Reading the interface of a minibinder for a Galdieria cytoplasmic protein

The starting design is a 65-residue minibinder with three helices, set against a cytoplasmic protein from Galdieria, or possibly one domain of it.

Target sequence: MSQSDLILNIRLIKSFEYRNIKYLLLKNVSPSTTGKELKELIDNKIRSQPNLASFLNCAFDTIKVYTLSDQSFKDQSLVINFDHEDWIIGDSETLESKGVSNGAEISYFNMEQYQNFKKNPVTKW

Starting binder: GGEEEESEEFLEDLQSDFMQRNQGASEANRRKYREFRRLFVRALERGMTNEEIALEIIRFLRRRQ

Predicted structure:
């Protein structure tokens, strides 16, 4: 079918304060994929890699665009952007509806940890 | 396949290692990240294999040392 499948760079953020980020590639992702479906794809990839077992206990629940492409990289933080709260992808929202294109970086994290870090964005060792 | 999956994991590990070694709020680290991302995105857009991309990343890292 005519829609181009996406290659996405997923940022698993285990810890904001310690900047514990693991990058994963997802290939052949439909632009019509929803936030819920994307979480399932990511969770399946994590389960398929034994070296990622510790990421299964992180209670990841939220996806947020980090960059849409090389051209859209304006965020000054290497952990997460606090701007663009509209870049959080809801469970029923499609990737294309959020402007996600090939090569986008998308963060996957726990919302409570995100909110706590946002209140006091001081990184630790 | 299995061979592609293993090379994909190696590529993901290289990217994660780069981020870990270059974490920090400095402008220099942000510049390194942007250059890395530009290389990575371009390689994906050109349809390079995971192994080819990993080699490009290794070359990038060598030049920055």
């Amino acid at each position: 079918m005519s829609q181009s499948d996406l290659i996405l760079n997923i940022r698993l953020i285990k810890s904001f304060e310690y900047r514990n980020i693991k990058y994963l590639l997802l290939k052949n992702v439909s632009p019509s994929t929803t936030g819920k479906e994307l979480k399932e794809l990511i969770d399946n990839k994590i389960r398929s890699q034994p070296n990622l077992a510790s990421f299964l206990n992180c209670a990841f629940d939220t996806i947020k665009v980090y960059t849409l492409s090389d051209q859209s990289f304006k965020d000054q933080s290497l952990v997460i952007n606090f701007d663009h709260e509209d870049w959080i992808i809801g469970d029923s929202e499609t990737l294309e509806s959020k402007g996600v294109s090939n090569g986008a970086e998308i963060s996957y994290f726990n919302m409570e940890q995100y909110q706590n870090f946002k209140k006091n964005p001081v990184t630790k060792w | 396949g299995g061979e592609e999956e293993e090379s994909e994991e190696f590529l993901e590990d290289l990217q994660s290692d780069f981020m870990q070694r270059n974490q920090g709020a400095s402008e220099a680290n942000r510049r390194k990240y942007r250059e890395f991302r530009r290389l990575f995105v371009r390689a994906l857009e050109r349809g390079m294999t995971n192994e080819e991309i990993a080699l490009e990343i290794i070359r990038f890292l060598r030049r920055r040392q």

The binder's first helix lies along the target strand carrying K22, Y23, L24 and L25, while its second reaches the target's F73, L78 and E105. All structures and outcomes here are computed, and none is measured. Each round alters the best design so far, called the template.

Round 1 tries E8L+L44M. Binder E8 rests on target L25 and forms a salt bridge with target K45, while binder L44 touches target I7. Does the variant gain or lose affinity?

Result: Neither; predicted affinity is about the same, and the template stays. Both new side chains keep the nonpolar contacts, and the lost salt bridge has no evident net cost here.

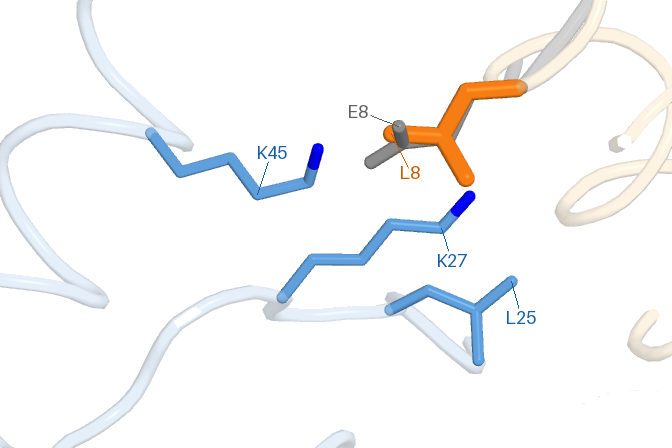
E8L beside target L25, K27 and K45, with the old side chain gray, the new one orange and target residues blue. These views use one predicted model apiece and draw its polar contacts as dashes; the discussion ignores those that don't recur across predictions.

Round 2 tries E9D+S16A+R37I. Binder E9 grazes target Q49, S16 hydrogen bonds to the backbone of target Y23, and R37 pairs with target E105. Is binding gained or reduced?

Result: Predicted binding is greatly reduced, and the template stays. No reliable pose emerges. Alanine lacks serine's hydroxyl and isoleucine lacks arginine's charge, but neither loss can be singled out.

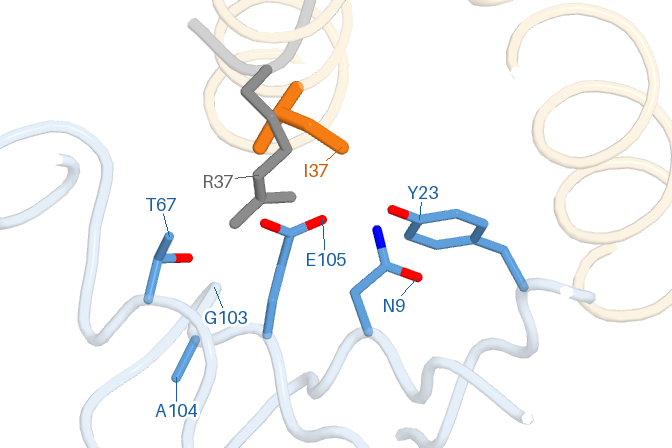
R37I, overlaid on the template's pose, near target N9, Y23 and E105.

Round 3 tries E12Y+Q15F. Binder E12 lies across target Y23, L24 and L25, hydrogen bonding to the L25 backbone and pairing with K45. Binder Q15 touches target Y23 and hydrogen bonds to target N9. Is this variant predicted to be the better binder?

Result: No, it is predicted worse, and the template stays. Its placement is uncertain. Bulky rings may be poor substitutes for these flexible polar side chains.

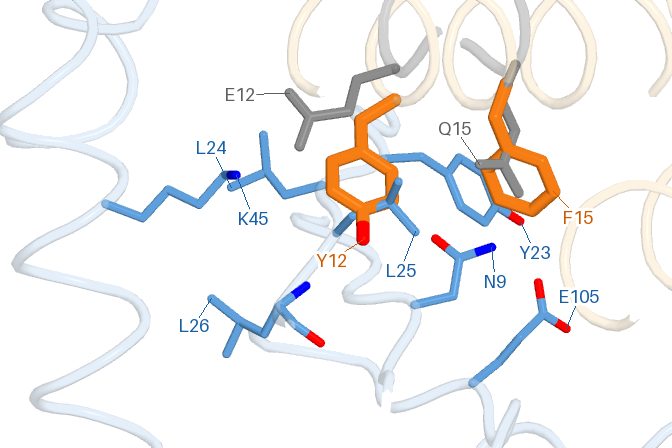
E12Y+Q15F, overlaid on the template's pose, near target N9, Y23, L25 and K45.

Round 4 tries E9R+E45R. Binder E9 and E45 only brush the target, near its Q49 and N102 respectively. Does this pair favor or disfavor binding?

Result: It favors binding in the prediction and becomes the template. Binder R9 leans on target Q49, and R45 hydrogen bonds to the backbone of target L68. Arginine's reach may help, though contacts also rearrange around binder Y33 and L44.

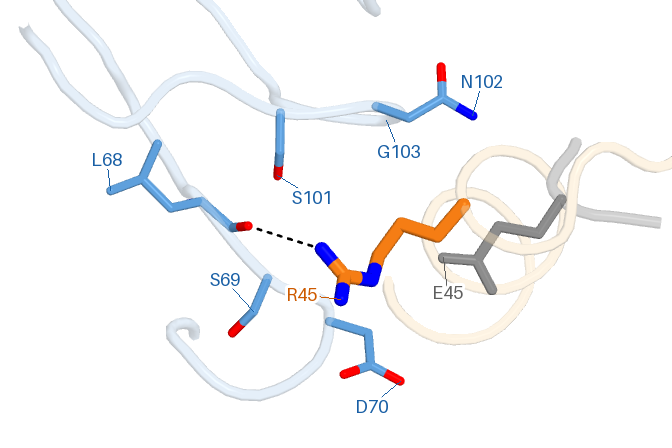
E45R near target L68, D70 and N102.

Round 5 tries A25P+V41M. Binder A25, in a loop, skims target R19, and V41 sits against target D70 and E105. Do these changes hurt binding?

Result: No, they are predicted to help, and both are kept. Binder M41 spreads over target S69, D70, F73 and G103, while P25 just reaches target W125. Methionine may fill space that valine leaves empty, and proline may stiffen the loop.

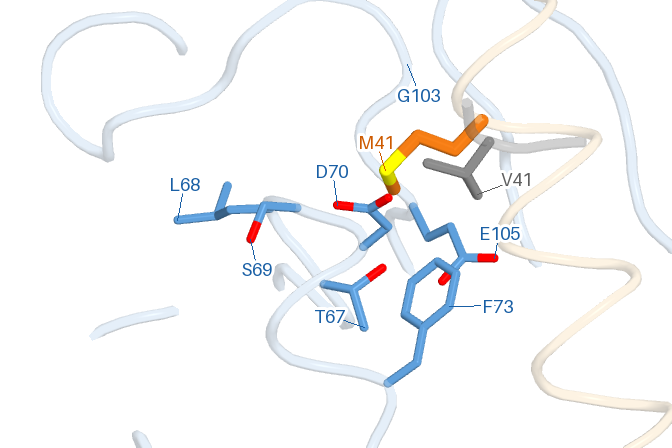
V41M among target S69, D70, F73 and G103.

Round 6 tries Q15V+N50D. Binder Q15 contacts target N9 and Y23, and N50 hydrogen bonds to target K27. Does the variant gain or lose affinity?

Result: It loses predicted affinity, and the template stays. Binder D50 makes a salt bridge with target K27. V15 still touches target Y23 but cannot hydrogen bond to N9, a loss that may outweigh the new charge pair.

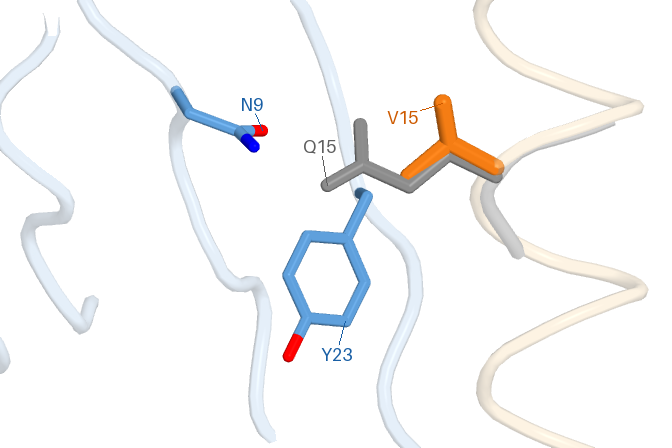
Q15V beside target N9 and Y23.

Round 7 tries Q23M+R37T+R64N. Binder Q23 lies on target R19, hydrogen bonding through its own backbone. Binder R37 contacts target Y66, F73, Q76 and E105, while R64 has no lasting partner. Is binding gained or reduced?

Result: Predicted binding is gained, and all three changes enter the template. Binder M23 nestles against target R19, L78 and W125, and this nonpolar contact may contribute. T37 hardly reaches target E105, so the old salt bridge is dispensable here.

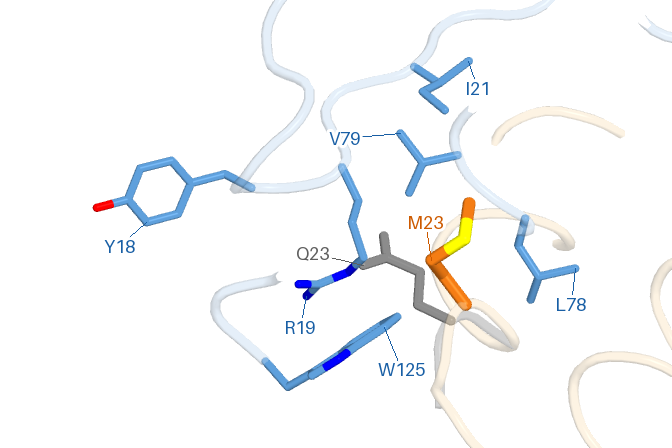
Q23M near target R19, L78 and W125.

Round 8 tries E8F+D13L+M19L. Binder E8 rests on target L25 and now pairs with both K27 and K45. Binder D13 pairs with target K22, and M19 touches target Y23. Is this variant predicted to be the better binder?

Result: No, it is predicted far worse, and the template stays. Binder F8 lies on target L25 and K27, L19 still meets target Y23, and L13 has no stable contact. Removing acids that face the target's lysines is a likely cause.

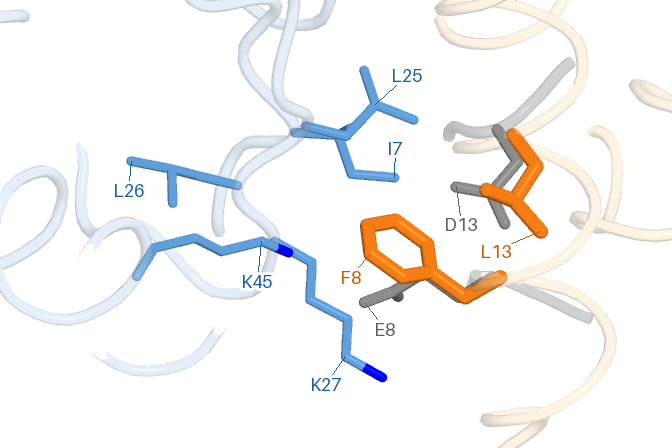
E8F+D13L near target L25, K27 and K45, with the old binder overlaid on the new pose.

Round 9 tries M19I+R30S+R34N. Binder M19 touches target Y23, R30 pairs with target D75 and hydrogen bonds to the Q76 backbone, and R34 lies on target F73. Does this set favor or disfavor binding?

Result: It strongly disfavors predicted binding, and the template stays. Binder I19 keeps target Y23, S30 meets target K74, and N34 contacts target S72 and F73, including the latter's backbone. Short side chains may serve this loop less well than arginines, though M19I could share the blame.

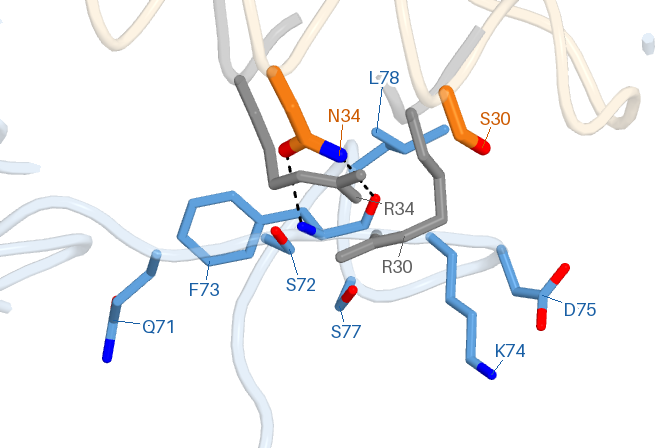
R30S+R34N beside target S72, F73, K74 and D75.

Round 10 tries E12Q+D13Y. Binder E12 holds the backbone of target L25 and pairs with K45, while D13 pairs with target K22. Do these changes hurt binding?

Result: Yes, the predicted loss is large, and the template stays. Binder Q12 keeps the backbone bond and adds one to target Q49, but Y13 finds no regular partner. Both salt bridges vanish, as does that between binder E8 and target K27. Since glutamine preserves glutamate's shape, charge looks important.

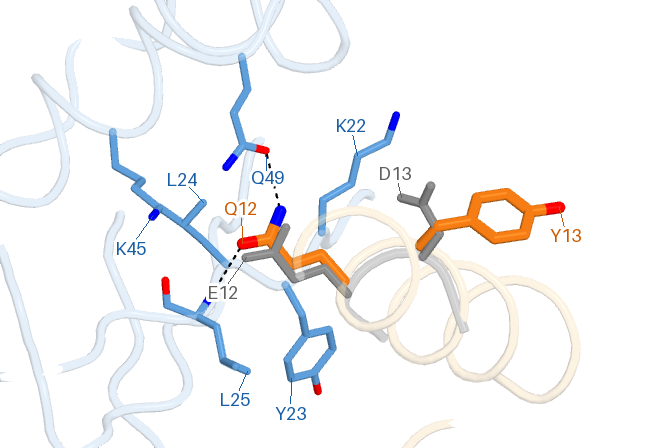
E12Q+D13Y near target K22, L25, K45 and Q49.

Round 11 tries E8K+R34K. Binder E8 bridges target K27 and K45, and R34 rests on target F73. Does the variant gain or lose affinity?

Result: It loses much of its predicted affinity, and the template stays. Binder K34 still touches target F73, but K8 brings a positive charge close to target K45. Repulsion in place of attraction probably contributes, even though binder E5 picks up a salt bridge to that lysine.

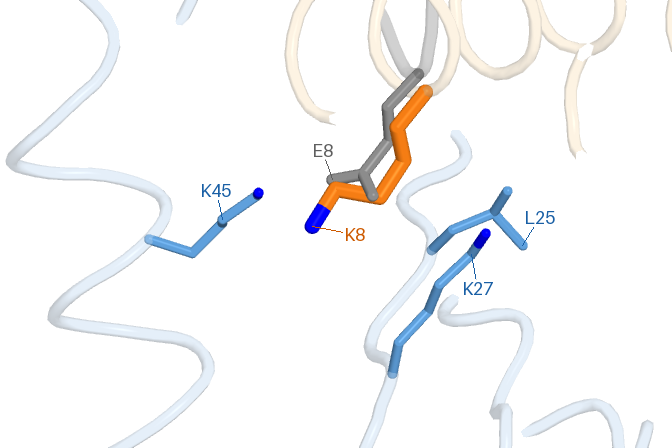
E8K beside target L25, K27 and K45.

Round 12 tries E8L+M23Q. Binder E8 pairs with target K27 and K45, and M23 sits against target R19, L78 and W125. Is binding gained or reduced?

Result: Predicted binding is sharply reduced, and the template stays. Binder L8 touches target L25 and K27 without any charge pairing, while Q23 hydrogen bonds to target R19 but leaves L78 and W125. E8L was tolerated in round 1, so it may cost more now that the glutamate also engages K27, or M23Q may be responsible.

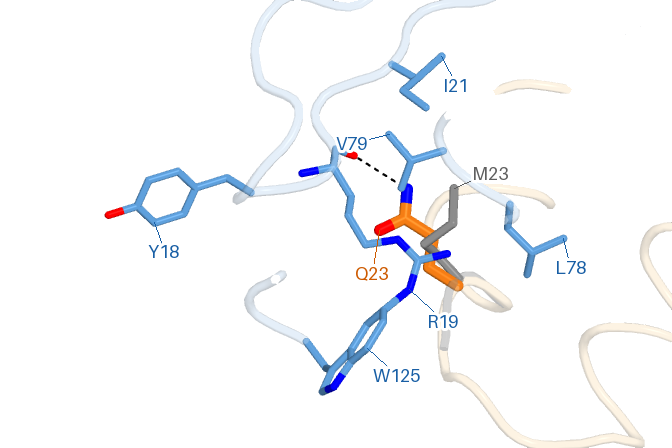
M23Q near target R19, L78 and W125.

Round 13 tries M23Q+F40L+L61I. Binder M23 again starts against target R19, L78 and W125. Binder F40 touches target N9 and L25, and L61 has no steady partner. Is this variant predicted to be the better binder?

Result: Yes, it is predicted better and becomes the template. Binder Q23 hydrogen bonds to both the side chain and backbone of target R19. L40 scarcely meets target L25, while binder Y33 gains contacts with target R11 and E105, perhaps because the smaller leucine lets the helix settle. This also makes E8L the likelier culprit in round 12.

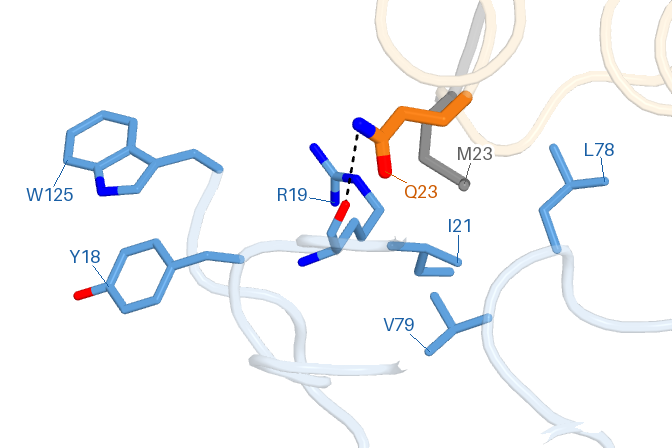
M23Q beside target Y18, R19, L78 and W125.

Round 14 tries E8W+L44T. Binder E8 lies on target L25 and pairs with K27 and K45, while L44 covers target I7 and L25. Does this pair favor or disfavor binding?

Result: It heavily disfavors binding in the prediction, and the template stays. The pose shifts, with binder W8 on target L25 and K27, T44 on target M1, and E12 losing its grip on the target strand. Lost charge, added bulk and a weaker nonpolar patch could all contribute.

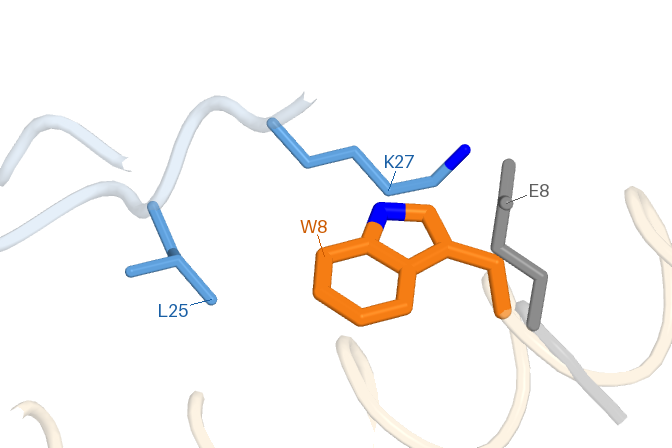
E8W near target L25 and K27, with the old binder overlaid on the new pose.

Round 15 tries R9G+Q23N+R45L. Binder R9 grazes target Q49, Q23 hydrogen bonds to target R19, and R45 touches target N102. Do these changes hurt binding?

Result: No, predicted binding is essentially unchanged, and the template stays. Binder G9 makes no lasting contact, N23 keeps the bond to the backbone of target R19, and L45 meets target I7 and N102. Binder D13 loses its salt bridge to target K22, suggesting that this pair is not essential.

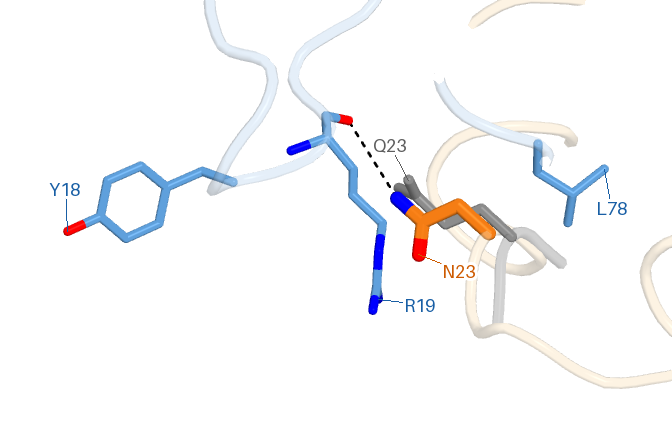
Q23N near target Y18, R19 and L78.

Round 16 tries E12F+Q15F+S16A. These binder residues hydrogen bond to the target's L25 backbone, N9 and Y23 backbone respectively, and E12 also pairs with target K45. Does the variant gain or lose affinity?

Result: It suffers a large predicted loss, and the template stays. No dependable pose is found. None of the new side chains can make those bonds, which probably leaves the first helix poorly anchored.

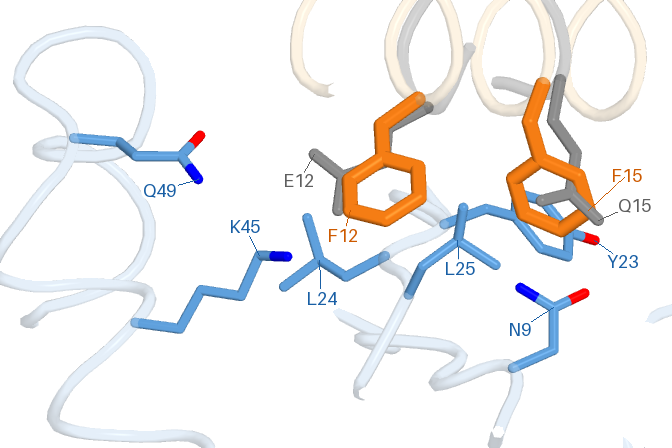
E12F+Q15F, overlaid on the template's pose, near target N9, Y23, L25 and K45.

The best design is the template from round 13, predicted to bind far better than the start and with a confidently modelled interface. It carries E9R+A25P+R37T+F40L+V41M+E45R+L61I+R64N, with position 23 back to glutamine.

Final binder: GGEEEESERFLEDLQSDFMQRNQGPSEANRRKYREFTRLLMRALRRGMTNEEIALEIIRFIRRNQ

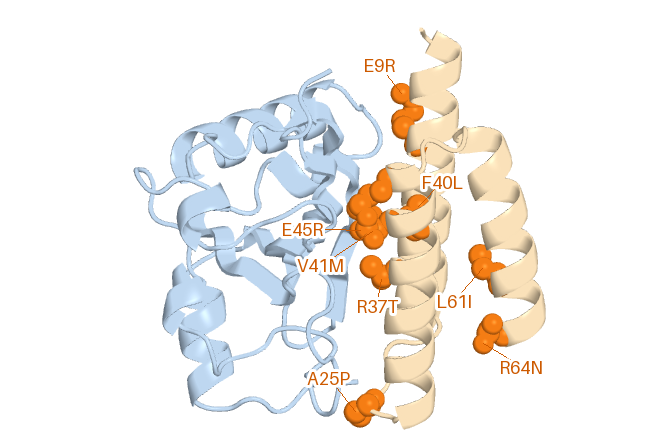
The final complex, with the target pale blue, the binder pale orange and side chains that differ from the start as orange spheres.

What does this target want? The predictions favor an acidic, hydrogen-bonding first helix, with binder E8 and E12 facing target K27 and K45, and binder E12, Q15 and S16 holding the target's L25 backbone, N9 and Y23 backbone. Binder D13 suits target K22, though that bridge seems less critical. On the second helix they favor Y33 among the target's aromatic residues, long arginines at 30 and 34 beside target F73, and nonpolar M41 and L44 over target I7 and L25. Smaller side chains are accepted at binder positions 37 and 40, and positions 9, 23 and 45 allow some variety.

The predictions argue against lysine at binder position 8, aromatic rings at 8, 12 or 15, and stripping the first helix of its acids or hydrogen bonds. Because every round combines changes, the evidence for each individual position remains an inference.